Designing a minibinder against a Pseudomonas TetR/AcrR family regulator

The target was a Pseudomonas protein containing a TetR/AcrR family transcriptional regulator C-terminal domain: AGCQQSFAPQALLEGVEGSVEDQLMAVGTSLLRTLLRPDVSSIEAMVMADKTSHNALSKRHYEAGAAHVIADIDALLRQLHAKALLNVPDPLQAARLFAALFKGSDLLMIARFDQARAEDEIESYCRSAVAMFIAAHGRSDHAG

The starting design was an 85-residue minibinder: SERIRRKLEKVKELVKETKRALREGNLSRAAKYYKQAFRIYQEIVRDVEEEPSEENEELEEEAEEAVDEAYKELADFIYRGPKKQ

Predicted complex (target, then binder):
């Protein structure tokens, strides 16, 4: 098989060094690019829309996919918090919200009719999302 | 029933092809096979609802386990990635 972009978000996290912005950009762009792949997006849409699966199967799908992604982001945020590089008092919730910035992007809908446009906008979108996330988790100003 | 059993065999075949495609690093083919397997699994669920029996429920459970196994490998590939293509 040829060389594909096969980086998973969690594998990327293991090798990423740099500023908080660099690390979150690496995670966010990797996640959004992954979700924008037509083969990935079609599977996720099918699983999400399924009304016939048993509750147990829905739980297993979550555990195998989204839960892993969230757990890897949670681990990163805990490390950044411990190093005082971000103020993340609830890392699990912050991880869920961070992932949602990419899973909720309208670029996923745009990709259905204009994949090239969606891909062209990934970096700009992620930079804005990461900036907003960092701004929300900056160090507290204790002067107040 | 024999119809449900045939569908189960097809699900198992497609799951095998999904895993094979993932070993070859071909996510697009894996996704194609997985989607076909999942759709047939959905047919089995509906068939069992229309014709419930212990045998048919066991066939449904086998299909569910097969698609679950395939999805776990698919998700690992997507979100954890294999080393080297």
């Amino acid at each position: 098989a040829g060389c594909q972009q096969s980086f998973a978000p969690q594998a990327l996290l293991e090798g990423v060094e740099g500023s908080v912005e660099d690390q979150l950009m690496a995670v966010g762009t990797s996640l959004l690019r992954t979700l924008l792949r037509p083969d990935v997006s079609s599977i996720e849409a099918m699983v999400m829309a399924d009304k016939t699966s048993h509750n147990a199967l829905s739980k297993r799908h979550y555990e195998a996919g989204a839960a892993h992604v969230i757990a890897d982001i949670d681990a990163l945020l805990r490390q950044l918090h411990a190093k005082a590089l971000l103020n993340v008092p609830d890392p699990l919730q912050a991880a869920r919200l961070f992932a949602a910035l990419f899973k909720g992007s309208d670029l996923l809908m745009i990709a259905r009719f204009d994949q090239a446009r969606a891909e062209d906008e990934i970096e700009s979108y992620c930079r804005s999302a990461v900036a907003m996330f960092i701004a929300a988790h900056g160090r507290s100003d204790h002067a107040g | 029933s024999e119809r449900i059993r045939r569908k189960l065999e097809k699900v198992k075949e497609l799951v095998k092809e999904t895993k094979r495609a993932l070993r070859e690093g071909n996510l697009s083919r894996a996704a194609k096979y997985y989607k076909q397997a999942f759709r047939i699994y959905q047919e089995i669920v509906r068939d069992v609802e229309e014709e419930p029996s212990e045998e048919n429920e066991e066939l449904e459970e086998e299909a569910e386990e097969a698609v679950d196994e395939a999805y776990k490998e698919l998700a690992d590939f997507i979100y954890r990635g294999p080393k080297k293509q």

The site was largely helical. Binder helix 2 lay along target Asp39, Ile43, Met46 and Asp50, while binder helix 3 ran past target His54, Leu57, Arg60 and Ala64 toward His68 and Asp72. All structures and effects on binding described here were computed, and none was tested by experiment.

Trial 1 modified the binder through D68N+R80Q, and its predicted affinity held about steady. Binder Asn68 rested against target Arg60 as the aspartate had. Binder Gln80 still touched target His68, but gave up the arginine's hydrogen bond there, its contact with Gln10 and its salt bridge to Asp72. Those interactions seemed dispensable in this setting. The starting design remained the current lead.

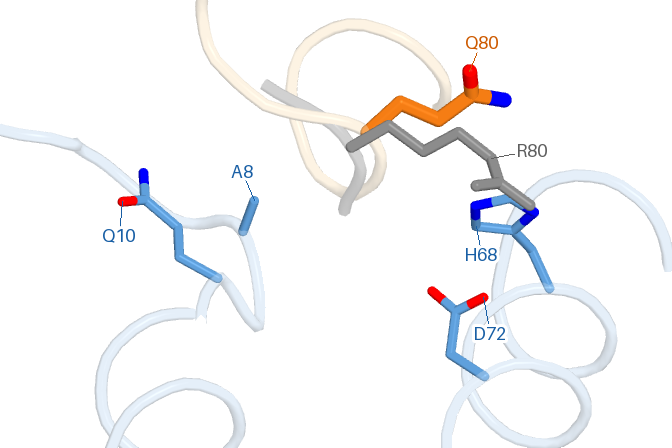
R80Q is shown with the old side chain in gray, the new one in orange, and target Ala8, Gln10, His68 and Asp72 in blue. Dashes in these pictures mark polar contacts in a single prediction; the description keeps to bonds found in a majority of the models.

In trial 2, the E64S+R80K variant was predicted to be roughly affinity-neutral. Binder Ser64 traded packing on target Leu57 for a hydrogen bond to Arg60. Binder Lys80 kept the bond to target His68 and gained a backbone bond to Phe7, but lacked the Asp72 salt bridge. Gains and losses may have cancelled, and neither swap was kept.

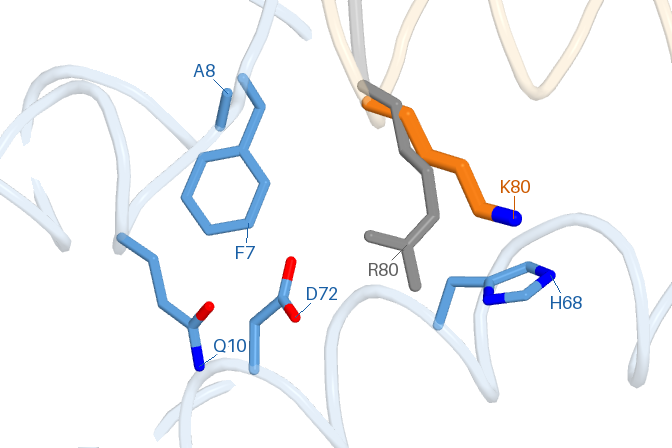
R80K is shown with target Phe7, Gln10, His68 and Asp72.

Per the model, L27K+I78V in trial 3 probably impaired recognition of the target severely. Binder Leu27 and Ile78 had lain against target Asp39 and Val40, respectively. The variant could not be placed reliably, so weakened nonpolar packing is only a possible explanation.

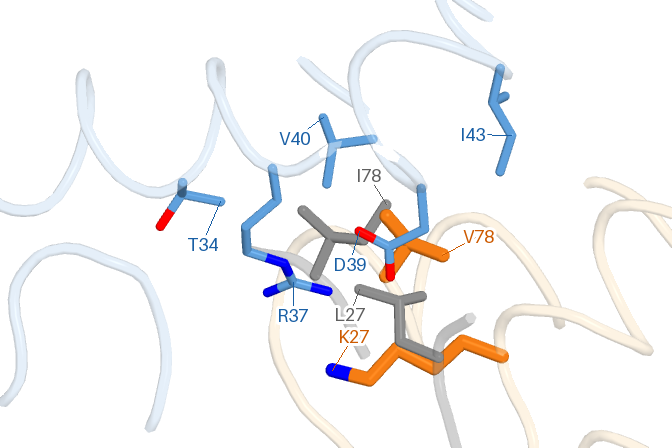
L27K+I78V is shown with target Thr34, Asp39, Val40 and Ile43.

When E49D+A75S was modeled in trial 4, the complex was stabilized. Binder position 49 had no consistent contact before or after, and binder Ser75 sat against target Ala64 as the alanine had. Elsewhere, binder Glu64 gained a salt bridge to target Arg60, and binder Tyr71 reached target Val47. The swapped residues' own contacts did not explain the gain. This variant became the current lead.

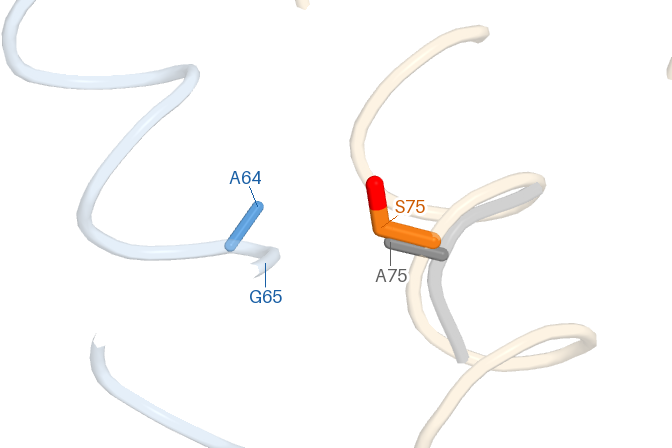
A75S is shown with target Ala64 and Gly65.

Trial 5 introduced G25A+Y79F, and predicted affinity fell. Ala25, in a binder loop, only grazed target Gln4. Binder Phe79 packed against target Thr34 and Val69, but without a hydroxyl it lost the tyrosine's hydrogen bond to Glu44. That loss may have contributed, as may the disappearance of the salt bridge between binder Glu64 and target Arg60.

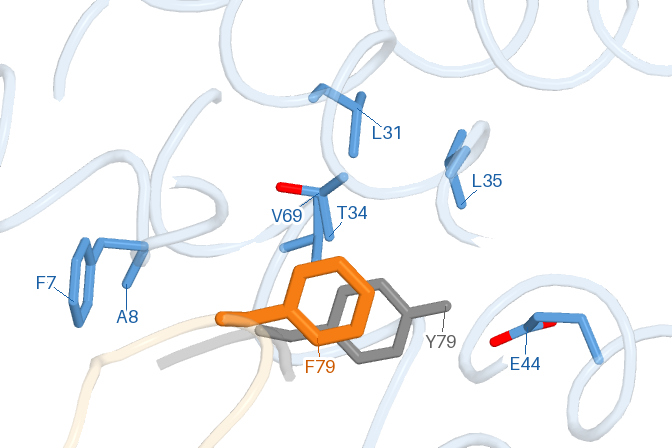
Y79F is shown with target Thr34, Leu35, Glu44 and Val69.

In trial 6, Y34R+E64D was computed to be a strongly affinity-reducing change. Binder Tyr34 had covered target Met46, while binder Glu64 had touched target Leu57 and paired with Arg60. No dependable arrangement emerged for the variant. A charge beside methionine and a shorter reach toward arginine were both plausible liabilities.

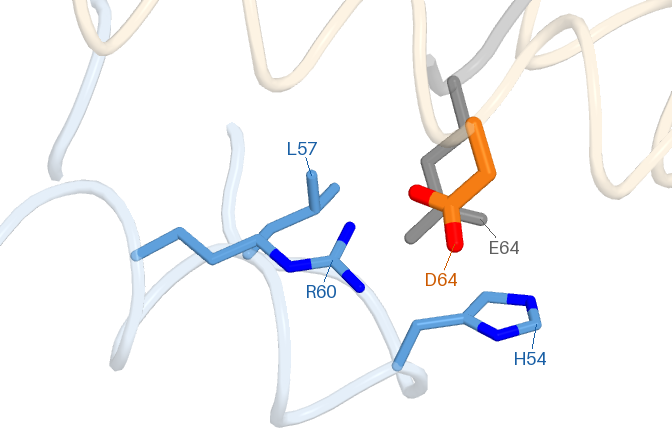
E64D is shown with target His54, Leu57 and Arg60.

According to the model, Q42N+D68N in trial 7 probably impaired recognition. Binder Asn42 preserved the hydrogen bond to target Asp50. Binder Asn68 stayed against target Arg60 but could not form the salt bridge that Asp68 made in the current lead. That bridge was absent from the starting design, which may explain why D68N was tolerated in trial 1.

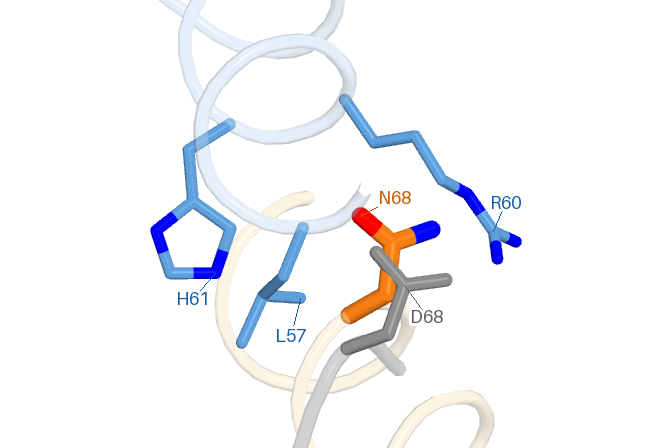
D68N is shown with target Leu57, Arg60 and His61.

Modeling E60L+R80H in trial 8 gave a more stable predicted complex. Binder Leu60 replaced a hydrogen bond to target His54 with packing, which suits a histidine ring. Binder His80 stayed against target His68 and bonded to Asp72, giving up a backbone bond to Phe7. Binder Glu64 took over hydrogen bonding to target His54 and lost its bridge to Arg60. Either swap could have driven the gain, and both joined the current lead.

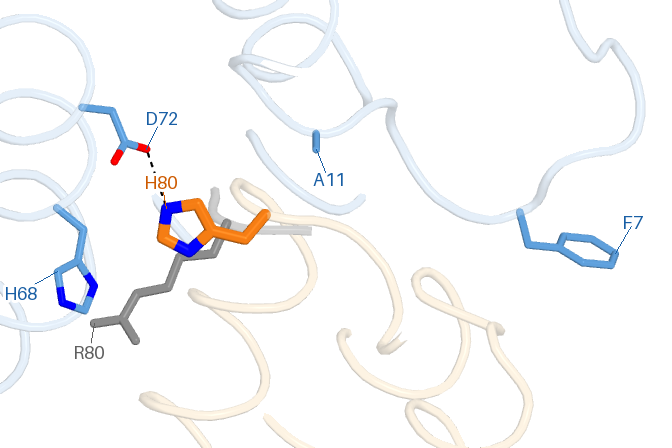
R80H is shown with target Phe7, Ala11, His68 and Asp72.

Trial 9 altered helix 2 through F38K+Q42H, and predicted affinity fell sharply. Binder Phe38 had nestled among target Met46, Asp50 and His61. Lysine kept the Met46 contact and formed a salt bridge to Asp50, while binder His42 lost the glutamine's hydrogen bond to that aspartate. The new charge pair apparently could not compensate for the missing ring and bond.

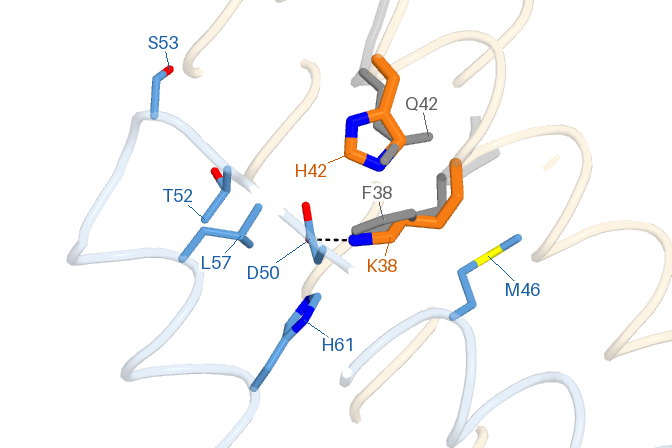
F38K+Q42H is shown with target Met46, Asp50, Thr52, Leu57 and His61.

In trial 10, L60E+Y79F was a predicted affinity-reducing change. Binder Glu60 recovered its hydrogen bond to target His54, but binder Glu64 lost its own. Binder Phe79 retained packing on target Thr34 and Val69 without the backbone bond to Leu12. Both pairs containing Y79F had lost ground, suggesting a preference for tyrosine, although neither isolated it.

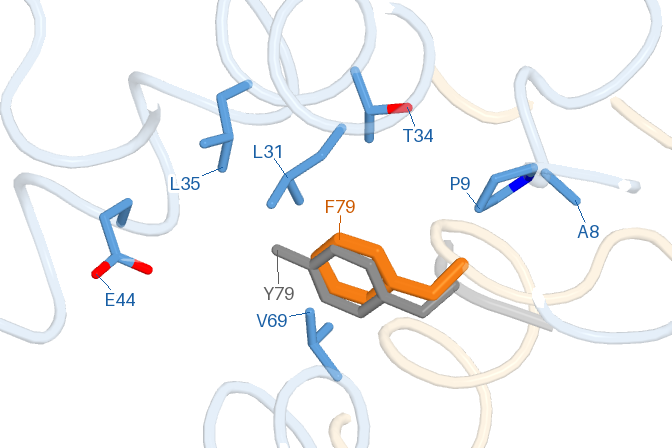
Y79F is shown with target Pro9, Thr34, Glu44 and Val69.

Per the model, L27Y+I78A in trial 11 probably weakened recognition. Binder Tyr27 kept contact with target Asp39 and exchanged Pro9 for Val40. Binder Ala78 only brushed target Val40 and the surrounding residues, where isoleucine had packed. The small methyl group probably left that nonpolar patch underfilled.

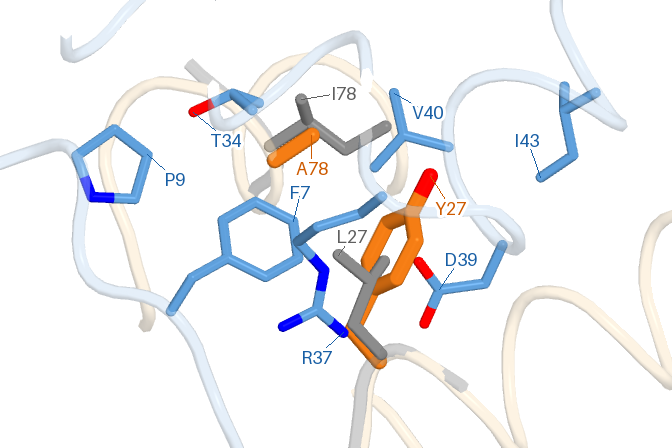
L27Y+I78A is shown with target Pro9, Thr34, Asp39 and Val40.

When G25F+Y71T was modeled in trial 12, the complex was destabilized. Binder Phe25 reached target Cys3. Binder Thr71 touched target Arg60 and His61, whereas the tyrosine had spanned His61 and Ala64. Binder Tyr34 and Phe38 both lost contact with target His61, hinting that the large ring at binder position 71 helped organize its neighbors.

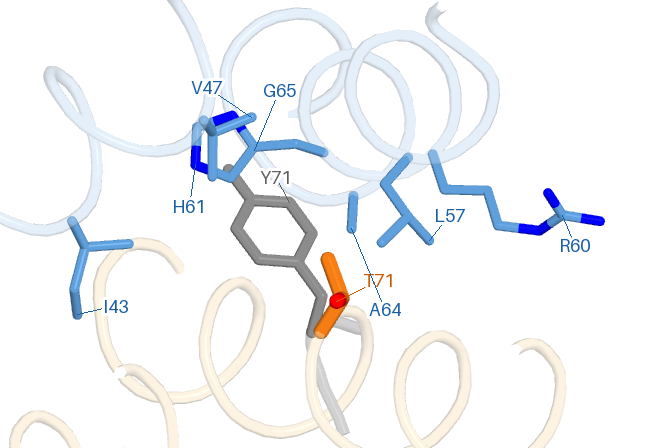
Y71T is shown with target Ile43, Arg60, His61 and Ala64.

Trial 13 changed the binder through Y34S+L74G, and expected affinity dropped steeply. Both original binder residues had packed against target Ile43, and the tyrosine also met Met46 and bonded to His61. The model found no trustworthy placement for the variant. Stripping away nonpolar surface was a likely cause, and glycine may also have loosened helix 3.

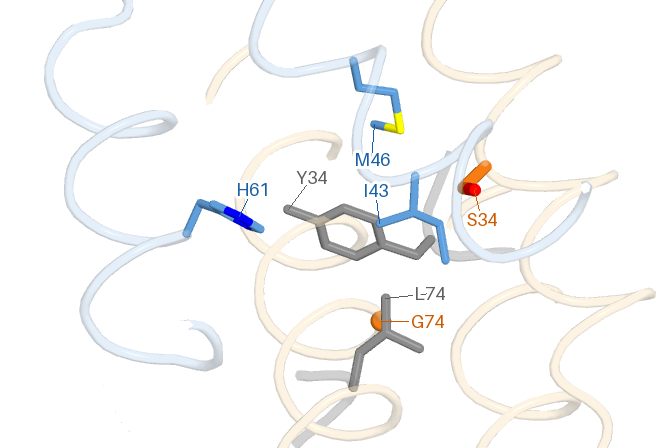
Y34S+L74G is shown with target Ile43, Met46 and His61.

In trial 14, the S75H+H80Q variant was affinity-reducing in the model. Binder His75 touched target Ala64 and Gly65 but lost the serine's hydrogen bond to the Ala64 backbone. Binder Gln80 lost the bond to target Asp72 and scarcely reached His68. A small hydroxyl may fit better so close to the target helix, though either swap could have been responsible.

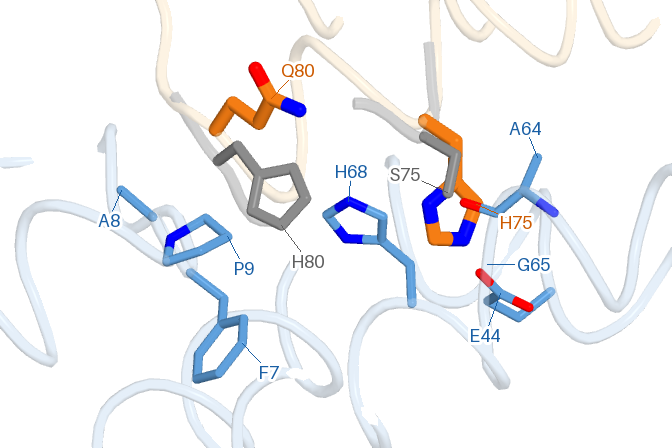
S75H+H80Q is shown with target Pro9, Ala64, Gly65 and His68.

The model indicated that Y34L+E64S in trial 15 probably impaired recognition greatly. Binder Leu34 held on to target Ile43 but lost Met46 and the hydrogen bond to His61. Binder Ser64 bonded to target Arg60 instead of His54. Since E64S had been tolerated in trial 2, in a different background, removal of the tyrosine was the likelier cause.

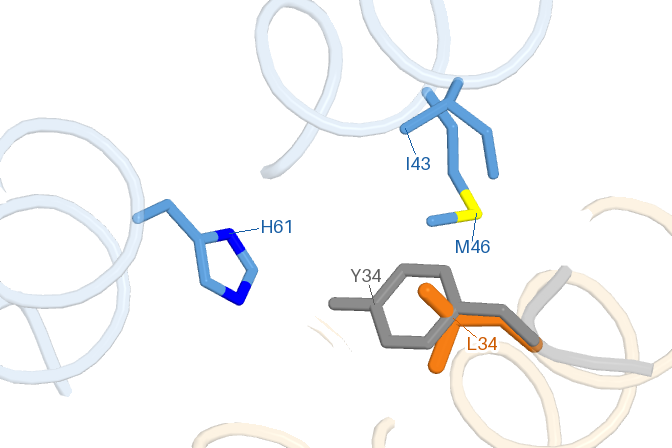
Y34L is shown with target Ile43, Met46 and His61.

With Y41T+K72E in trial 16, the modeled complex was stabilized. Binder Thr41 kept contact with target Leu57 and released Ser53, which now bonded to binder Asp49. Binder Lys72 had placed a positive charge near target Arg60, whereas the glutamate removed that repulsion and packed on target Ala64. Charge relief was a plausible benefit, but could not be separated from the helix 2 changes. Both swaps entered the current lead.

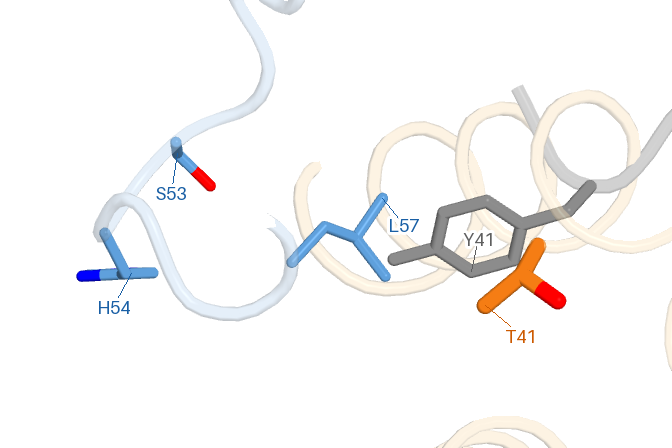
Y41T is shown with target Ser53, His54 and Leu57.

Trial 17 modified the current lead through T41M+E72W, and predicted affinity declined. Binder Met41 still touched target Leu57, and binder Trp72 reached target His68 as well as Ala64. The added packing did not explain the decline, although losing a negative charge near target Arg60 might have mattered.

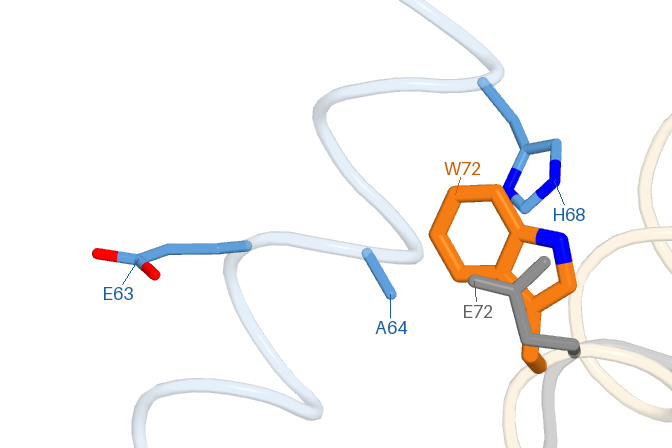
E72W is shown with target Glu63, Ala64 and His68.

In trial 18, F38V+V67E was predicted to be strongly affinity-reducing. Binder Phe38 had contacted target Met46, Val47, Asp50 and Leu57, of which valine reached only Met46. Binder Glu67 replaced a residue with no persistent contact and brought a negative charge close to target Asp50, whose bond to binder Gln42 disappeared. Lost packing and repulsion probably compounded each other.

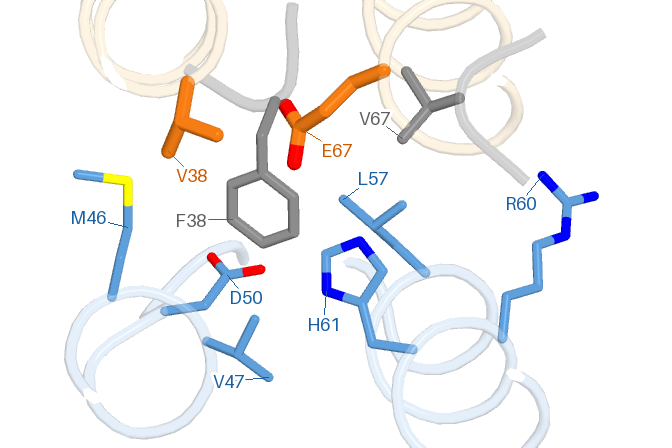
F38V+V67E is shown with target Met46, Val47, Asp50 and Leu57.

Per the model, I78M+H80F in trial 19 probably impaired recognition severely. Binder Met78 remained against target Val40. Binder Phe80 packed on target Leu12 and Asp72 but could not hydrogen bond to the carboxylate. Binder Ser28 and Asp68 also lost their polar links to target Asp39 and Arg60, respectively. A nonpolar ring against an acid, or the loss of isoleucine's branched shape, may have shifted the fit.

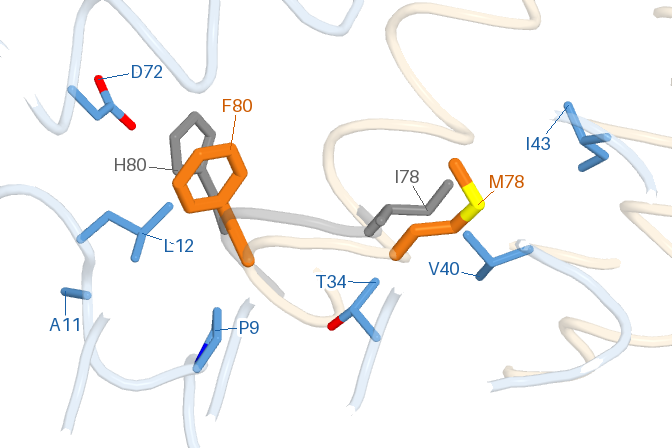
I78M+H80F is shown with target Leu12, Val40, Ile43 and Asp72.

The best design overall came from trial 16, carried E49D+A75S+E60L+R80H+Y41T+K72E, and was predicted to bind far better than the start: SERIRRKLEKVKELVKETKRALREGNLSRAAKYYKQAFRITQEIVRDVDEEPSEENEELLEEAEEAVDEAYEELSDFIYHGPKKQ

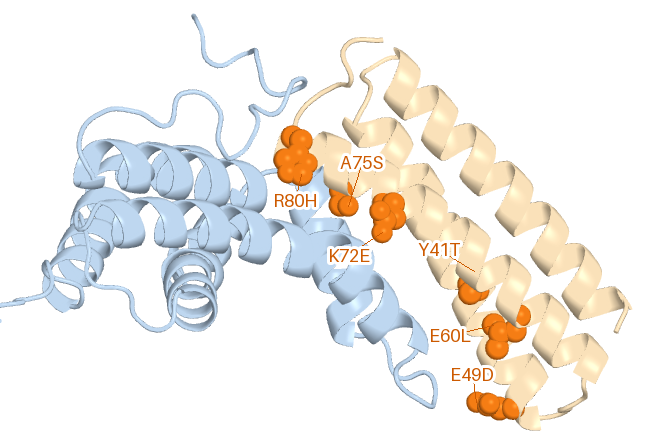
The final complex is shown with the target in pale blue, the binder in pale orange, and side chains that differ from the start as orange spheres.

The predictions favored a binder that covered target Ile43, Met46, Val47 and Leu57 with the aromatic rings of binder Tyr34 and Phe38. Every pair that replaced either fared far worse. They also favored keeping binder Tyr71 against target His61, binder Leu27 and Ile78 against target Asp39 and Val40, and binder Tyr79 against target Thr34 and Val69. Because swaps always came in pairs, these individual preferences remain inferences.

Around that core, the predictions favored matched polar partners: binder Gln42 for target Asp50, a small serine at binder position 75 for the target Ala64 backbone, binder His80 for target Asp72, and acidic residues at binder positions 68 and 72 near target Arg60. Binder Thr41, Asp49 and Leu60 each accompanied a gain. The models argued against shrinking or charging the core side chains, placing like charges beside target Asp50 or Arg60, and setting a nonpolar ring against target Asp72. An extra contact or salt bridge did not reliably improve predicted binding when it displaced an existing fit.